# An antibody Fv against a DUF29 family protein

The surface covered by this antibody Fv was a largely helical patch, with an adjoining loop, on a DUF29 family protein from Cytophagales. It mixed acidic side chains with hydrophobic and aromatic ones. All structures were predicted, and each effect came from comparing modelled interfaces, with nothing measured in the laboratory.

Target sequence: MKRNWDELTATSYTDTVAELQATLEEKDYEQVAEGLQTLFSSISQELKRALRSQLSRLMMHIIKWKIQPEKRSGSWAVSILDARENIEEIMAEKPSLNQQYLAEIWEKTFAQATRKAEEETQQSSKLDRLTWQEVFDDEYSILKK

Starting Fv: VH: EVKLLESGPGLVQPSQTLSLTCTVSGFPLSLYKMSWVRQPPGKGLEWIAAIYVEGDTEYNSALKSRLSINRDTSKSQVFLKMNSLQTEDTAIYFCTRGEIGRKFAYWGPGTMVTVSS VL: DIQMTQSPPSLSASLGDKVTITCQASQDIALYLAWYQQKPGKAPRQLIRYISRLDLGTPSRFSGSGSGRDFSFSISNVASEDIASYYCLQSFDLYTFGAGTKLEIK

Backbone model:
């Protein structure tokens, strides 16, 4: 029995797993393998989208931190920490979403984050780029000098 | 597959200069922070140097005057030099790859350096 | 420079015990405190990041707590595979490991 694994994964992961179990009971191992690969790909795409979103949020707050130093807040510091933590969790969950992948999306994500920061602050940013150290290593806190 | 492998002289005399090489594979060295960590026999871990993605370097302040970390990204190699060796510098020297989150995730097996007359 | 004072230097426990290791930083290090495990002859492995957050694959019997300068690491229901040395690490300003705690099972 041939299944539409793409449609199942788009609808419900729980239904997809149930159908994989039924397919395994039928001993149709080729379809089980096909369905598992489709499920893996669907979950991987969700993690990829989440990672890009978190990198954009992270960069946006760092840009705001740099262009509006007089408006620095605990809320911005927390947003930076939260985004870094979420990126770490996503990369641990899907190790192929690694620093090479972040490098591939870096310039586009920086451009998007710049536009968001300019909209929120109503200021033009003169930053040409963010370095790896600025995004992942530098401390952004109002508590420590 | 990520691999790190340290190489060095094994036995050296006091006052000499230590030169260590970490050869890496399975990742582009230019995209990762790299560190050296040492462990004297039967003792704890001590971070000693790092080189960052952008090429900046940092050193353990107690050792900074004697240390130099460099890399050659085209050869996938990280280098450590330590001048004016003393017997207290006897340790296993580890190369480690830094991850996002200030984590030491991948380690080489370490290379033993004995400083003795 | 930031110093980390870890105690005790060694522990002996029975299977199923709860053990606690402490670290004190010479200054406030915010959330930048991690705990590492090193089994004999092996490279260290991070168990806990950001004081209390378990890394993926860390058993739930491990826990961390604390704030500011004072931190604790606990193992509930100690198992034979927990035989190792344990280190705190501050990463607020550069890196400093604690001196370590060797855990042995009676």

Binder residues are marked HC (heavy chain) or LC (light chain), and unmarked residues belong to the target. Numbering is sequential along each chain and follows no antibody scheme. Each trial was compared with the parent sequence, meaning the best design up to that point.

## Trial 1: HC G101Y

HC G101, in CDR-H3, only grazed the target's E88. With tyrosine there, the design scored below the parent sequence, and the change was dropped.

The new ring lay against E88, but HC I100 and LC Y50 lost their contacts with that glutamate, including the hydrogen bond from LC Y50. The acidic LC D55 also ended up near E88. The bulky ring probably displaced better partners and left an unfavorable pairing of charges.

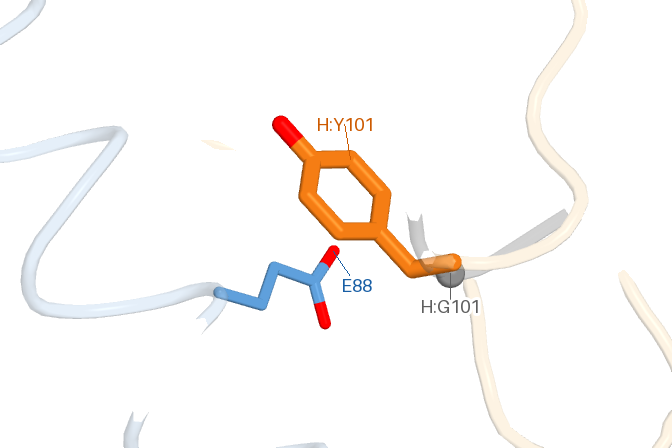
HC G101Y beside target E88, with the old side chain in gray, the new one in orange and target residues in blue. Dashes in these pictures mark polar contacts in a single prediction; some don't hold up in repeat predictions, and the text doesn't count them.

## Trial 2: HC F27I

HC F27, in CDR-H1, had marginal contact with Q100. The isoleucine variant scored above the parent sequence and took its place.

HC I27 made no lasting contact with the target, but the pose shifted. HC K103 gained a salt bridge to E139 and a hydrogen bond to the D137 backbone, and HC Y52 settled against D137. HC P28 left Q100, HC L31 left A103, and HC K33 lost its salt bridge to D137. The benefit seemed indirect, arising from how the Fv sat on the acidic loop.

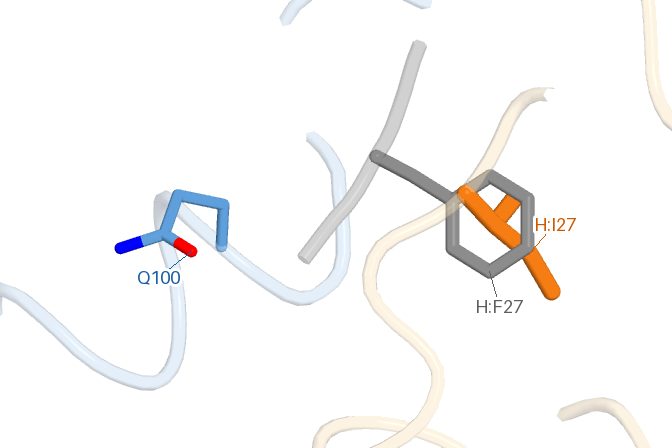
HC F27I near target Q100.

## Trial 3: LC Q27Y

LC Q27, in CDR-L1, brushed K144 and K145 at the target's C-terminus. Tyrosine scored below the parent sequence and was not kept.

The ring found no stable partner. Although HC K33 regained its salt bridge to D137, HC I100 lost contact with W132 and LC F92 lost a backbone hydrogen bond to K145. These losses may account for the result, though how the change caused them was unclear.

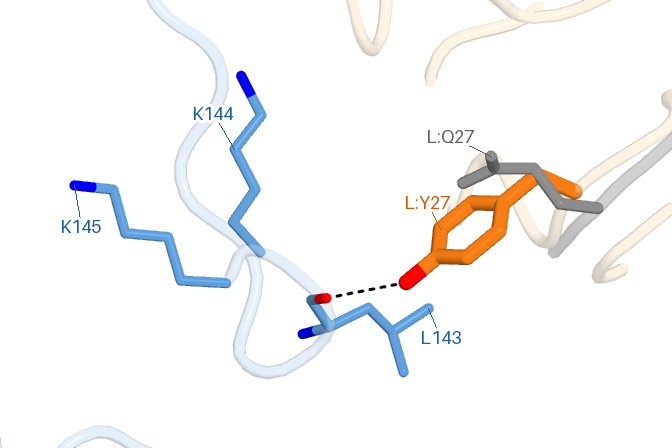
LC Q27Y with target L143, K144 and K145.

## Trial 4: LC S91H

LC S91, in CDR-L3, formed a hydrogen bond with E139. Histidine at this position scored above the parent sequence and was carried forward.

LC H91 kept the bond to E139. Next to it, the backbone hydrogen bond of LC F92 moved from K145 to K144, and both LC F92 and LC D93 stopped packing against K145. The larger side chain may have reached the carboxylate with better geometry while letting CDR-L3 settle differently on the target's tail.

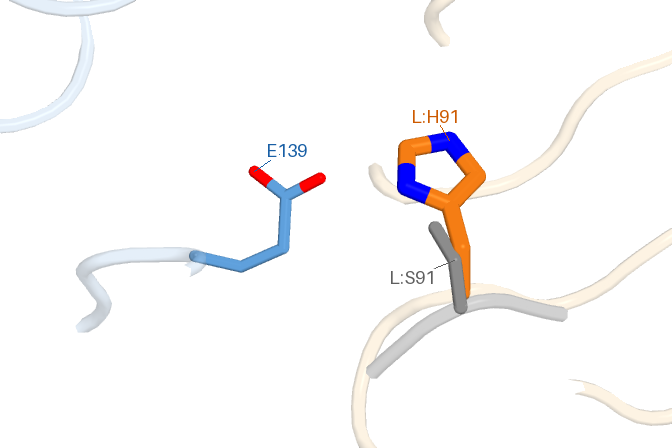
LC S91H beside target E139.

## Trial 5: LC Y32A, LC Y50N and LC H91K

LC Y32, in CDR-L1, rested on L81 and E139 and hydrogen-bonded to the Y140 backbone. LC Y50, in CDR-L2, also lay on L81, while LC H91 bonded to E139. Together, the three changes scored below the parent sequence and were discarded.

LC A32 touched only E139, LC N50 formed a hydrogen bond with E85, and LC K91 hardly reached E139 despite its opposite charge. Salt bridges rearranged elsewhere, with HC K103 moving from E139 to D137. Taking both rings off L81 was a plausible cost, but the changes could not be judged separately.

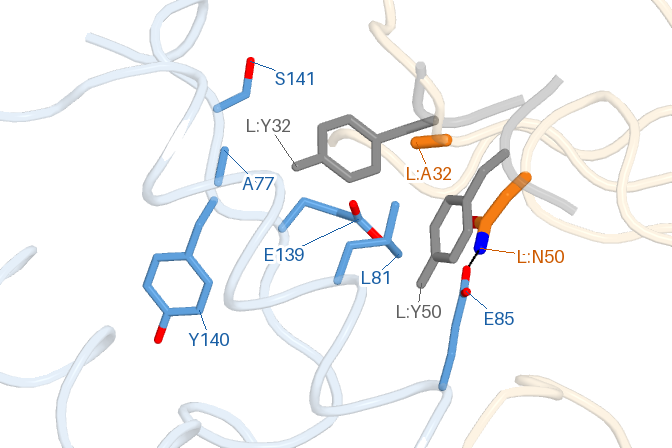
LC Y32A and LC Y50N with target A77, L81, E85, E139, Y140 and S141.

## Trial 6: HC Y32M, LC A30N and LC Y32G

HC Y32, in CDR-H1, lay against Q99. In CDR-L1, LC A30 skimmed S141 and L143, and LC Y32 spanned L81, E139 and the Y140 backbone. This combination scored far below the parent sequence, which stayed in place.

LC N30 gained a hydrogen bond to S141 and packed against S141 and L143. Neither HC M32 nor LC G32 held a contact, however, and HC E54 lost its bond to the Q133 backbone. The added contacts apparently could not make up for the missing rings, though no single change could be blamed.

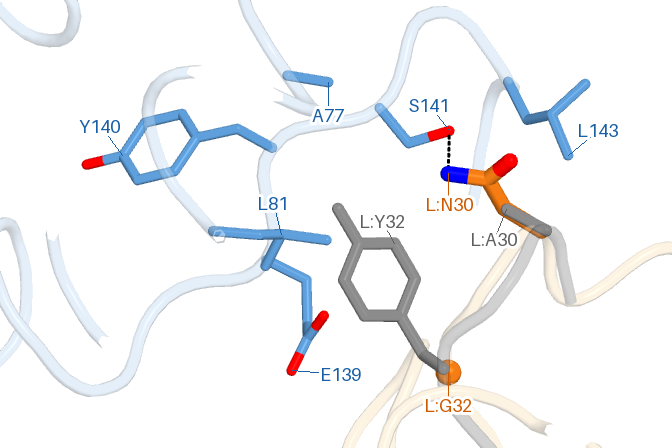
LC A30N and LC Y32G with target A77, L81, E139, Y140, S141 and L143.

## Trial 7: HC I27F, HC Y52H and HC D56Q

HC I27 had no lasting target contact. In CDR-H2, HC Y52 packed against Q133 and D137, and HC D56 lightly touched Q133. The variant scored above the parent sequence, and all three changes were adopted, returning HC position 27 to its original phenylalanine.

HC H52 preserved the packing and added a hydrogen bond to D137. HC F27 stayed off the target, and HC Q56 still only grazed Q133. Elsewhere, LC Y32 gained packing on Y140 and LC R49 on E85. The new bond and the removal of a negative charge near an acidic surface were both reasonable explanations, but neither was isolated.

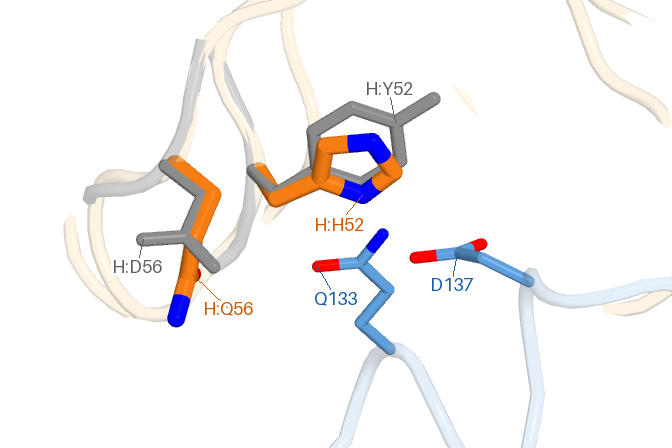
HC Y52H and HC D56Q with target Q133 and D137.

## Trial 8: HC Q56N

HC Q56 sat at the edge of the interface, just touching Q133. Asparagine scored about level with the parent sequence, so glutamine remained.

The shorter amide formed a hydrogen bond with Q133, while LC Y32 lost its packing on Y140. The two effects may have cancelled, or a bond at the rim may have been worth little because water can satisfy the same groups.

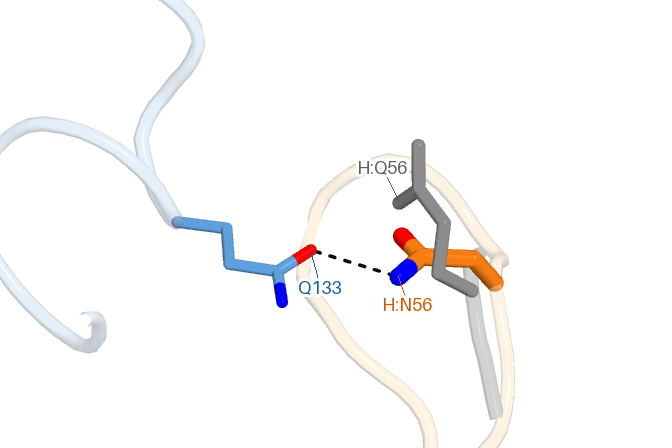
HC Q56N beside target Q133.

## Trial 9: LC Y32E

LC Y32 now packed against L81, E139 and Y140, and still bonded to the Y140 backbone. The glutamate variant scored below the parent sequence and was set aside.

LC E32 touched only E139, bringing two negative charges together. LC R49 and LC R53 also lost packing on E85. Repulsion probably contributed, but the designs carrying alanine or glycine here had also fallen behind. What all three shared was the loss of a ring linking the target's helix to its loop.

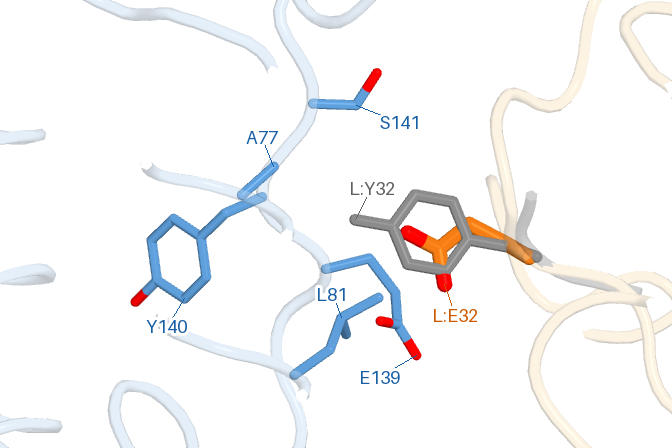
LC Y32E with target A77, L81, E139, Y140 and S141.

## Trial 10: HC Y32A

The one steady contact of HC Y32 was with Q99. Cutting it back to alanine gave a design that scored much like the parent sequence, and tyrosine was retained.

HC A32 barely reached Q99, but HC L31 now packed against that residue and HC I100 touched R84. Neighbors seemed able to compensate for this ring. That pointed to the LC changes as the likelier source of the drop in trial 6, although methionine was never tested alone.

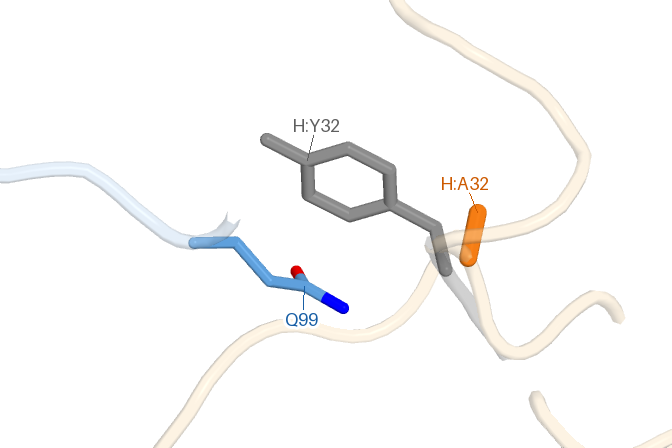
HC Y32A beside target Q99.

## Trial 11: HC I100V

HC I100, in CDR-H3, sat against the hydrophobic cluster of M91, W132 and F136. Valine scored on a par with the parent sequence and was not adopted.

HC V100 kept all of those partners and also touched E88. The cluster appeared to accept a slightly smaller branched hydrophobic side chain just as readily.

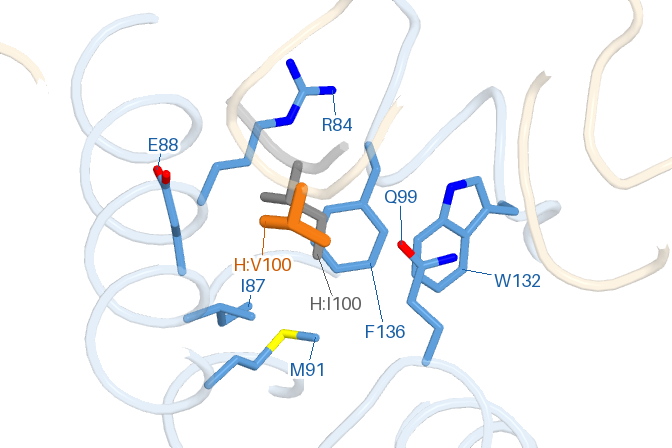
HC I100V with target R84, I87, E88, M91, Q99, W132 and F136.

## Trial 12: HC L31W

HC L31, in CDR-H1, packed against Q100 and made a backbone hydrogen bond to Q99. With tryptophan, the design scored roughly even with the parent sequence, which was kept.

The indole spread over N98, Q99 and Q100, but the hydrogen bond disappeared and HC Y32 left Q99. HC I100 exchanged M91 for R84 and E88, and LC R49 lost packing on E85. Broader coverage of this polar patch seemed only to trade one set of contacts for another.

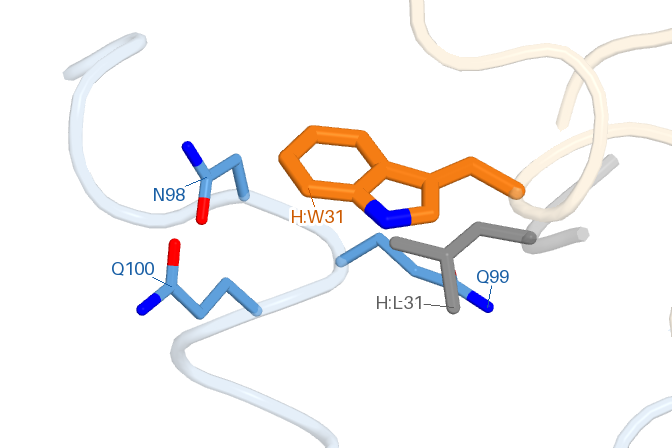
HC L31W with target N98, Q99 and Q100.

## Trial 13: HC V53F, HC E54H and LC F92I

In CDR-H2, HC V53 touched W132, while HC E54 packed against T131 and W132 and hydrogen-bonded to the backbone of W132 and Q133. LC F92, in CDR-L3, lay on L143 and K144 and made a backbone bond to K144. The triple variant scored far below the parent sequence and went no further.

HC F53 reached both W132 and Q133, but HC H54 held no contact. LC I92 kept K144 and lost L143. HC K33 and HC K103 gained salt bridges to D137, while HC H52 lost its bond there and CDR-H1 lost packing on Q99 and Q100. A carboxylate is well suited to accepting bonds from backbone amides near the start of a helix, so losing HC E54 may have been costly. Its share could not be separated from the other changes.

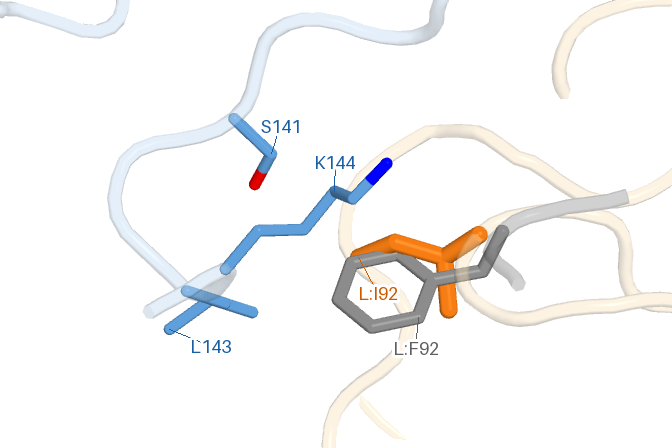
LC F92I with target S141, L143 and K144.

## Trial 14: HC I100K

HC I100 was still the residue lying against M91, W132 and F136. Lysine scored far below the parent sequence and was rejected.

The variant could not be placed on the target with confidence, so no new contacts could be assigned. Since valine had been tolerated, the likely problem was forcing a long, charged side chain into a hydrophobic site.

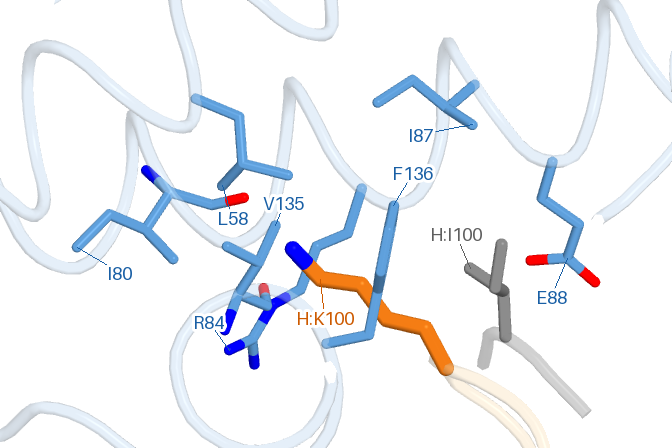
HC I100K laid onto the pose of the parent sequence, with target L58, I80, R84, I87, E88, V135 and F136.

## Trial 15: LC R49E

The framework residue LC R49 packed against E85 and formed a salt bridge with E88. Reversing its charge produced a design that scored about the same as the parent sequence, and arginine stayed.

LC E49 made no stable contact, but HC R102 took over the salt bridge to E88 and HC I100 packed against that glutamate. LC R53 lost its bridge to D82, and LC Y32 its packing on Y140. The replacement partner for E88 probably explained why the reversal was tolerated.

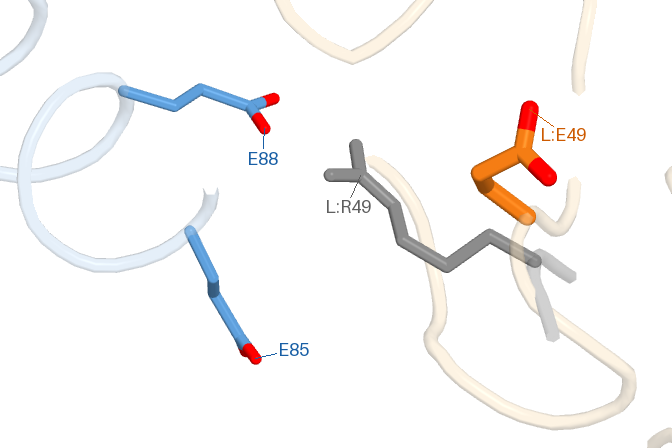
LC R49E with target E85 and E88.

## The final design

The best design was the one from trial 7. It scored far above the starting Fv and had a confidently predicted interface. It differed from the start by HC Y52H, HC D56Q and LC S91H, since HC F27I had been reversed.

Final Fv: VH: EVKLLESGPGLVQPSQTLSLTCTVSGFPLSLYKMSWVRQPPGKGLEWIAAIHVEGQTEYNSALKSRLSINRDTSKSQVFLKMNSLQTEDTAIYFCTRGEIGRKFAYWGPGTMVTVSS VL: DIQMTQSPPSLSASLGDKVTITCQASQDIALYLAWYQQKPGKAPRQLIRYISRLDLGTPSRFSGSGSGRDFSFSISNVASEDIASYYCLQHFDLYTFGAGTKLEIK

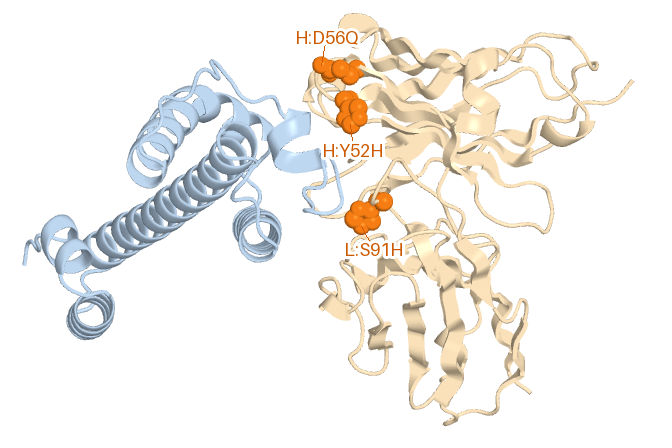
The final complex, with the target in pale blue, the binder in pale orange and the side chains that differ from the start as orange spheres.

## What the target wants from a binder

The predictions favored a branched hydrophobic residue, isoleucine or valine, at HC position 100 against M91, W132 and F136, and tyrosine at LC position 32 across L81, E139 and Y140. Along the acidic stretch, the best design used hydrogen-bonding histidines, LC H91 at E139 and HC H52 at D137, supported by the positive charge of HC K103. Of the two histidines, only LC H91 was tested alone.

The modelled interface also drew on HC E54 at the backbone of W132 and Q133, the rings of LC Y50 on L81 and LC F92 on L143, and LC R53 at D82 and E85. These looked worth preserving, though none was tested singly. HC positions 31, 32 and 56 and LC position 49 tolerated the single changes tried, without gain.

The predictions argued against lysine in the hydrophobic cluster, an acidic or very small residue in place of LC Y32, and tyrosine at HC position 101 or LC position 27. New hydrogen bonds or salt bridges did not reliably help when established packing was lost along with them.